The target is a bacterial type III pantothenate kinase: MCQSELCLLVDIGNTAIKWRLNDETNSALIKEFNITELPKADEIFVSCVGDCHILNGLNNVHFVKTERMFKSLECGYQIPSTLGSDRWLAMLASIERYPKQNLLIIDAGTALTFDLVLANGKHQGGLIMPGLSVLRHSFSQFSSGVQQLSLSLTANNTQEGWIFGTSQMLMGAINTQIEQHLDNYSDLIVVLTCGDAKIIALKLHYQVKLHQNLVLEGLSSYAQTYKVLHSTLV

The starting design is a 78-residue minibinder: SLEILKIIVRNPNGDIVKEVEGSELSQEVYDEFAEKLGDLDKDDIRNIGIELHPGDIAIVVFKNEYGDIIEVVIPVPQ

The site centers on a target strand running from Val208 to His211. The binder's fourth strand lies alongside it, joined by backbone hydrogen bonds from Ile69, Glu71 and Val73. Next to this pairing, the target offers a nonpolar patch of Ala201, Leu202, Val208 and Leu210, bordered by Lys198, Lys203 and Lys209. The binder also reaches the target's Arg97, Glu217 and Asp23, and the loop holding His205 and Tyr206.

Nothing here is measured in a lab: the structures are computed, and every effect is judged from a predicted interface. Each round edits the baseline, meaning the best design so far.

The short version for round 1, Glu71→Asn: likely much worse binding. The binder's Glu71 pairs through its backbone with the target's Val208 and Leu210, while its side chain forms a salt bridge with Lys209. Asparagine is shorter and neutral, so it cannot keep that bridge. The variant has no reliably predicted binding position, which leaves lost charge and lost reach both as possible causes.

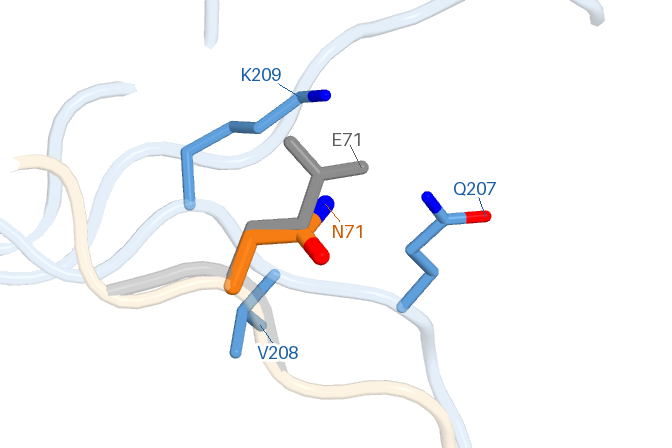
Glu71→Asn overlaid on the baseline pose near the target's Gln207, Val208 and Lys209, with the old side chain gray, the new one orange and target residues blue. These views use one predicted model apiece and draw its polar contacts as dashes; the text counts only contacts that most of the models share.

Now, when it comes to Lys42→Tyr in round 2, predicted binding gets much worse. Lys42, in the binder's second helix, rests against the target's Asp23 and hydrogen-bonds to its backbone. The variant cannot be placed with confidence, but a bulky, rigid ring may fit poorly where a flexible chain reached the target loop.

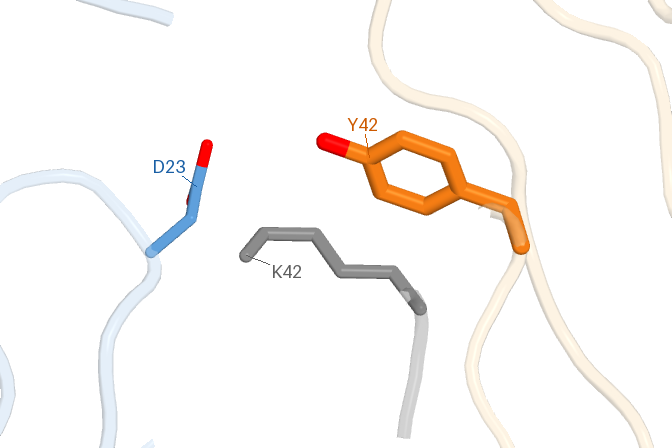
Lys42→Tyr beside the target's Asp23.

Round 3's Pro75→Leu, when placed in the baseline, shifts predicted binding sharply for the worse. Pro75 lies late in the binder's fourth strand, against the target's Arg97 and Glu217. Leucine is larger and gives up proline's constraint on the backbone. Either difference could matter, and no dependable model of the complex emerges to separate them.

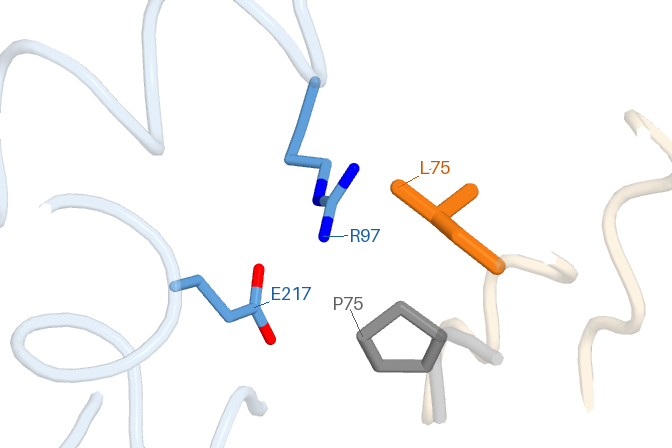
Pro75→Leu with the target's Arg97 and Glu217.

Expected effect on affinity in round 4, Leu40→Gln + Lys42→Ala + Pro75→Phe: strongly detrimental. The binder's loop residue Leu40 only grazes the target's Gln212. Alanine at 42 removes the side chain that reaches Asp23, and phenylalanine puts another large group in place of Pro75. The binding position becomes uncertain, and no single edit can be blamed.

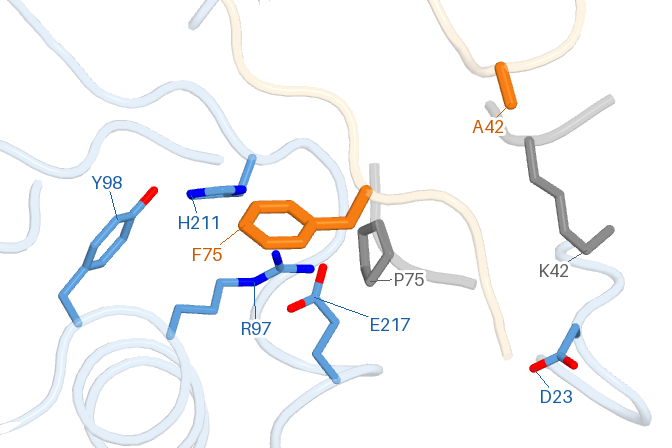
Pro75→Phe and Lys42→Ala among the target's Asp23, Arg97, Tyr98, His211 and Glu217.

Against the baseline, round 5's Val72→Thr lowers predicted affinity. Val72, in the binder's pairing strand, touches the target's Leu210. Threonine has nearly the same shape but trades a methyl for a hydroxyl. The variant's placement is unreliable, though a polar group facing leucine is a plausible cost.

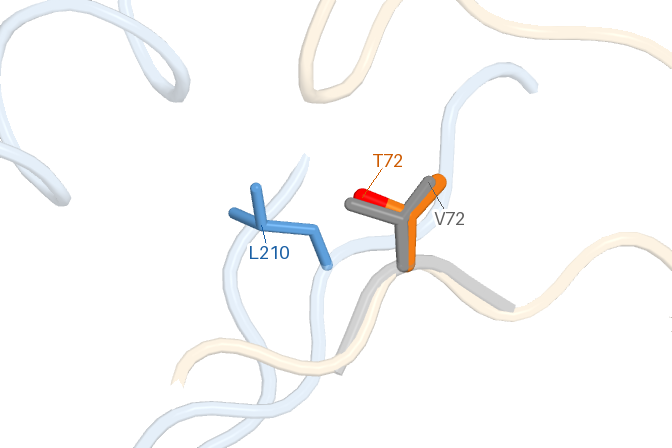
Val72→Thr next to the target's Leu210.

The short version for round 6, Lys42→Asn: likely no change in binding. Where lysine bonded to the backbone of the target's Asp23, asparagine makes its own hydrogen bond to that residue. The binder's Arg46 also gains a salt bridge with Asp23, while its Asp39 loses a backbone hydrogen bond to Gln212. Position 42 thus seems able to do without a positive charge, which points toward shape as tyrosine's problem. The baseline keeps Lys42.

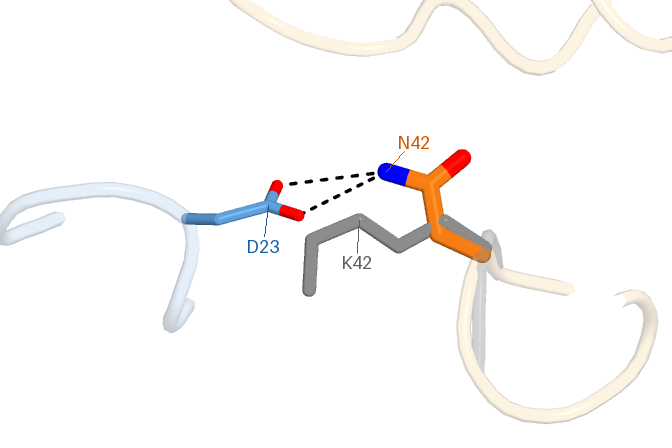
Lys42→Asn beside the target's Asp23.

When it comes to Glu71→Gln in round 7, predicted binding gets much worse, and the complex is again too uncertain to read. Glutamine matches glutamate's length and can still form hydrogen bonds, but it has no charge. Taken with round 1, this suggests that the negative charge facing the target's Lys209 is what counts.

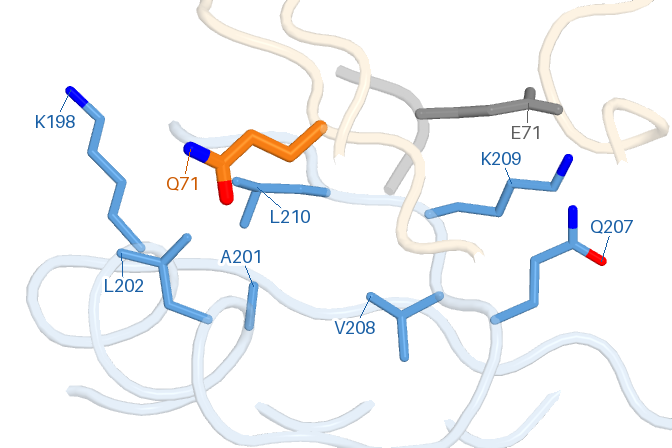
Glu71→Gln with the target's Lys198, Ala201, Leu202 and Gln207 through Leu210.

In round 8, Leu2→Asp + Gly38→Asn + Leu40→Asn shifts predicted binding very unfavorably. The binder's Leu2 lies against the target's Leu202, so aspartate brings a charge to a nonpolar contact. Gly38 and Leu40 only skim the target around Gln212, although replacing a glycine can strain a loop. With no trustworthy pose, the contributions remain unresolved.

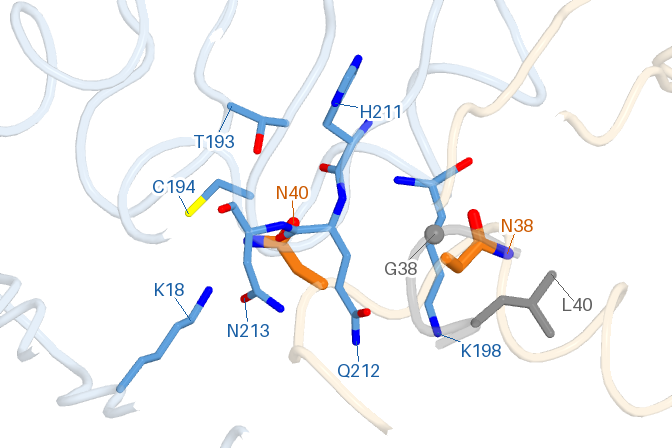
Leu40→Asn and Gly38→Asn overlaid on the baseline pose, near target residues including Lys198, His211 and Gln212.

Expected effect on affinity in round 9, Lys36→Ile: strongly beneficial. Position 36, in the binder's first helix, makes only glancing contact with the target's Lys198 before and after, and the binder's Asp39 loses its backbone hydrogen bond to Gln212. These contacts do not explain the gain. Removing a positive charge near a target lysine might help, but that is conjecture. The Ile36 design becomes the baseline.

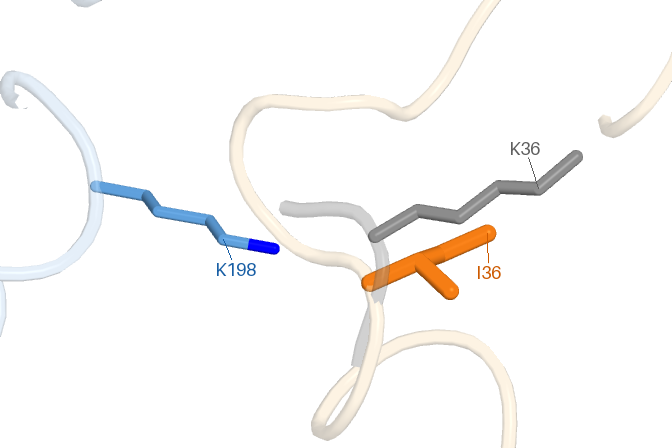
Lys36→Ile near the target's Lys198.

Relative to that baseline, round 10's Ile70→Ser + Glu71→Lys + Pro75→Tyr greatly lowers predicted affinity, leaving no clear binding position. The binder's Ile70 sits among the target's Ala201, Val208 and Leu210, a space that small, polar serine would fill poorly. Lysine at 71 sets a like charge opposite Lys209, and tyrosine displaces the proline. Any of these could be responsible.

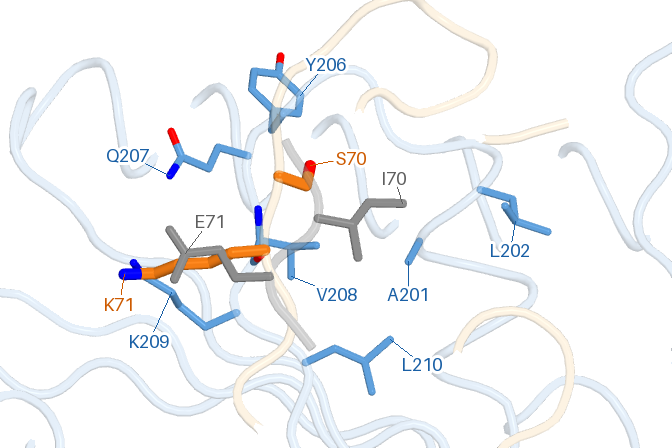
Glu71→Lys and Ile70→Ser overlaid on the baseline pose, with the target's Ala201, Leu202 and Tyr206 through Leu210.

The short version for round 11, Leu37→Phe: likely better binding. This binder loop residue leans on the target's Lys198 and Leu202 in both versions. Since its partners stay the same, the broader ring may simply cover the leucine and the hydrocarbon stem of the lysine more fully. Phe37 is carried forward.

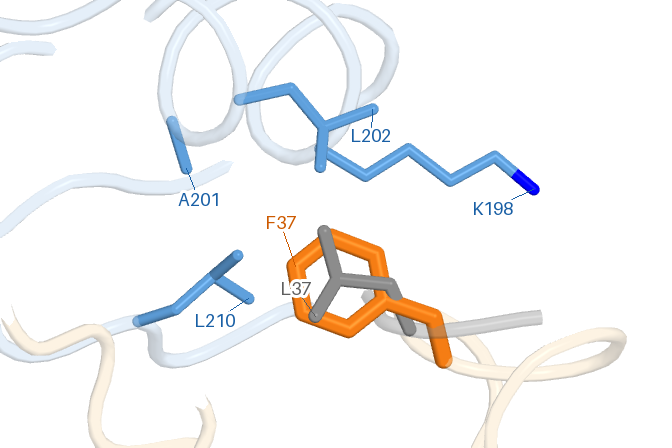
Leu37→Phe with the target's Lys198, Ala201, Leu202 and Leu210.

As for Gly38→Ser + Ile70→Val + Glu71→Arg in round 12, predicted binding gets much worse. Serine restricts the binder's loop, valine takes a carbon away from the target's nonpolar patch, and arginine reverses the charge facing Lys209. The complex cannot be modelled with confidence. Earlier rounds make position 71 the leading suspect, but the other edits are not cleared.

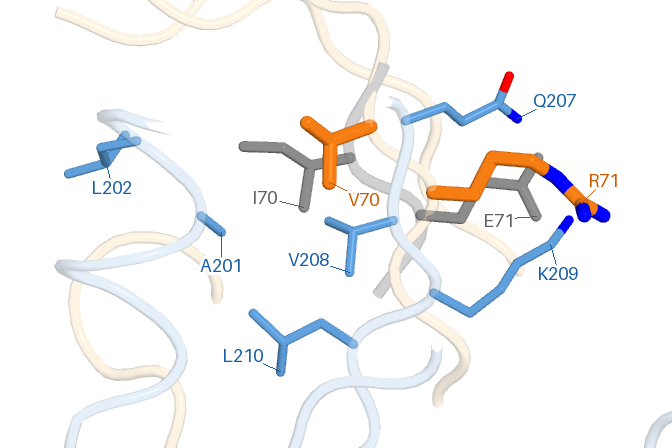
Glu71→Arg and Ile70→Val overlaid on the baseline pose, with the target's Ala201, Leu202 and Gln207 through Leu210.

Round 13's Glu65→Met, when placed in the baseline, shifts predicted binding sharply for the worse. In the baseline, the binder's loop residue Glu65 forms a salt bridge with the target's Lys203. Methionine only brushes Leu202 and Lys203, and farther off, the binder's Pro75 loses touch with Arg97. The slight nonpolar contact apparently cannot replace the charge pair.

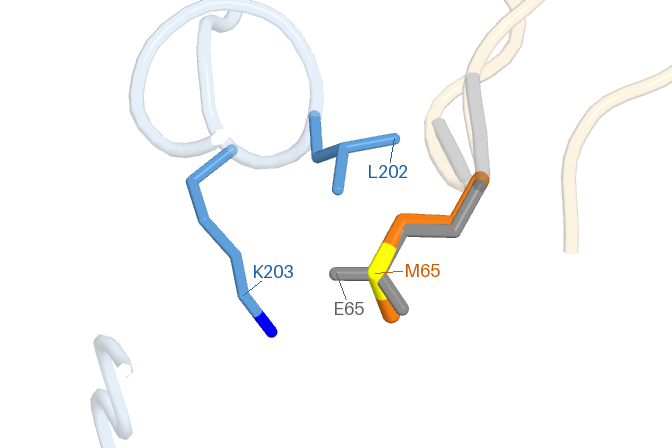
Glu65→Met beside the target's Leu202 and Lys203.

Expected effect on affinity in round 14, Ile4→Val + Ile36→Lys + Asp68→Lys: beneficial. Binder positions 4 and 36 have no consistent target contact before or after. Lys68, in the fourth strand, lies against the target's His205 and Tyr206, as aspartate did, and its longer chain may suit those rings. Elsewhere, the binder's Phe37 gains contact with Ala201 and its Asp39 settles against Lys198. No edit can take the credit alone. The set also undoes round 9, so isoleucine at 36 is not required in this setting. All three edits enter the baseline.

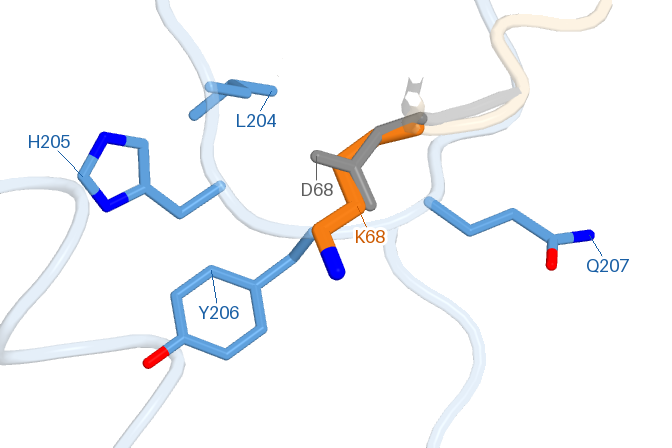
Asp68→Lys with the target's Leu204, His205, Tyr206 and Gln207.

Round 15's Ile69→Thr keeps predicted affinity about at baseline. Both versions of this binder residue make the same backbone hydrogen bond with the target's Val208. That bond needs no particular side chain, and threonine, branched like isoleucine, is comfortable in a strand. The baseline retains Ile69.

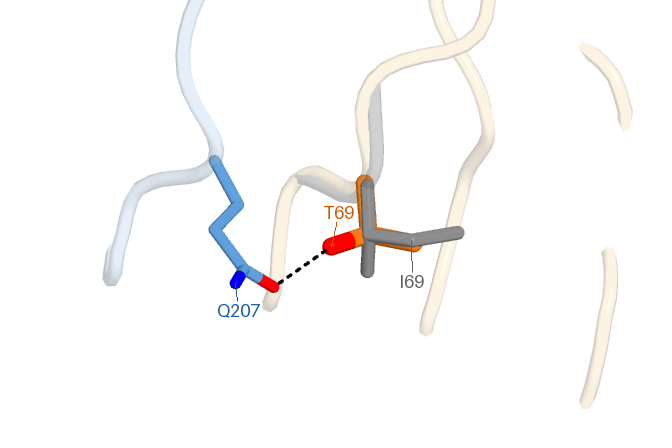
Ile69→Thr near the target's Gln207.

The short version for round 16, Phe37→Trp + Asn64→Tyr + Val72→Tyr: likely much worse binding. Trp37 keeps the target's Lys198 and Leu202 but exchanges Ala201 for Leu210. Tyr64, in the binder's third strand, still touches Leu202 but lacks asparagine's hydrogen bonds to the backbone of Ala201 and Leu204. Tyr72 presses on Leu210, which valine only grazes in this baseline, and hydrogen-bonds to Gln212.

Elsewhere, the binder's Lys68 gains contact and a hydrogen bond with the target's Leu204, and its Pro77 reaches Arg20. However, the binder's Glu65 and Tyr66 both lose Lys203, and its Asp39 no longer rests against Lys198. The larger rings may together push the interface out of alignment, trading useful contacts for poorer ones.

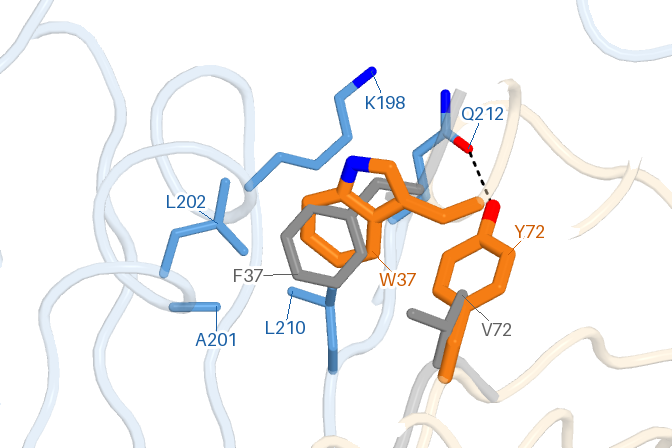
Phe37→Trp and Val72→Tyr with the target's Lys198, Ala201, Leu202, Leu210 and Gln212.

The best design overall comes from round 14 and differs from the start by Ile4→Val + Leu37→Phe + Asp68→Lys. It is predicted to bind much better than the starting design, with a confidently modelled interface.

Its sequence is: SLEVLKIIVRNPNGDIVKEVEGSELSQEVYDEFAEKFGDLDKDDIRNIGIELHPGDIAIVVFKNEYGKIIEVVIPVPQ

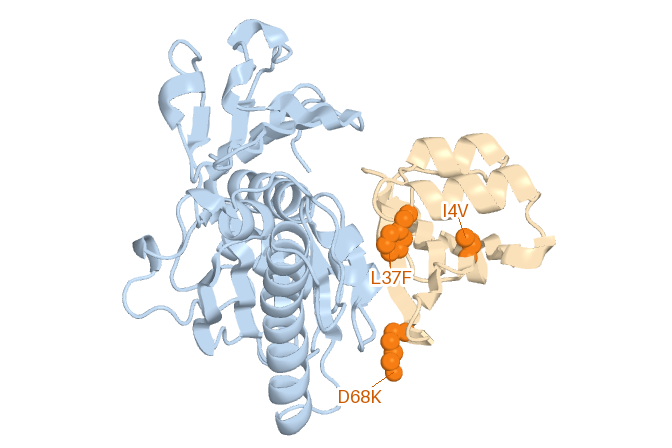
The final complex, with the target pale blue, the binder pale orange and the side chains that differ from the start as orange spheres.

For this target, the predictions favor a binder strand paired with Val208 and Leu210 through the backbone of positions 69, 71 and 73, supported by acidic side chains facing the target's lysines. Glu71 opposite Lys209 and Glu65 opposite Lys203 have the clearest support, while Asp39 pairs with Lys198 but is never edited. The nonpolar patch appears best served by phenylalanine at binder position 37, with Leu2, Ile70 and Val72 retained. Proline is favored at 75, and Asn64 is worth keeping for its bonds to the target backbone, though it is never edited alone.

There is more freedom at binder position 42, which accepts lysine or asparagine, and at 69, which accepts isoleucine or threonine. Lys68 suits the best design, without evidence of its separate effect. The predictions argue against removing the charge at 65 or 71, placing a bulky ring at 42 or a larger residue at 75, making 72 polar, or crowding the patch with several large aromatics at once.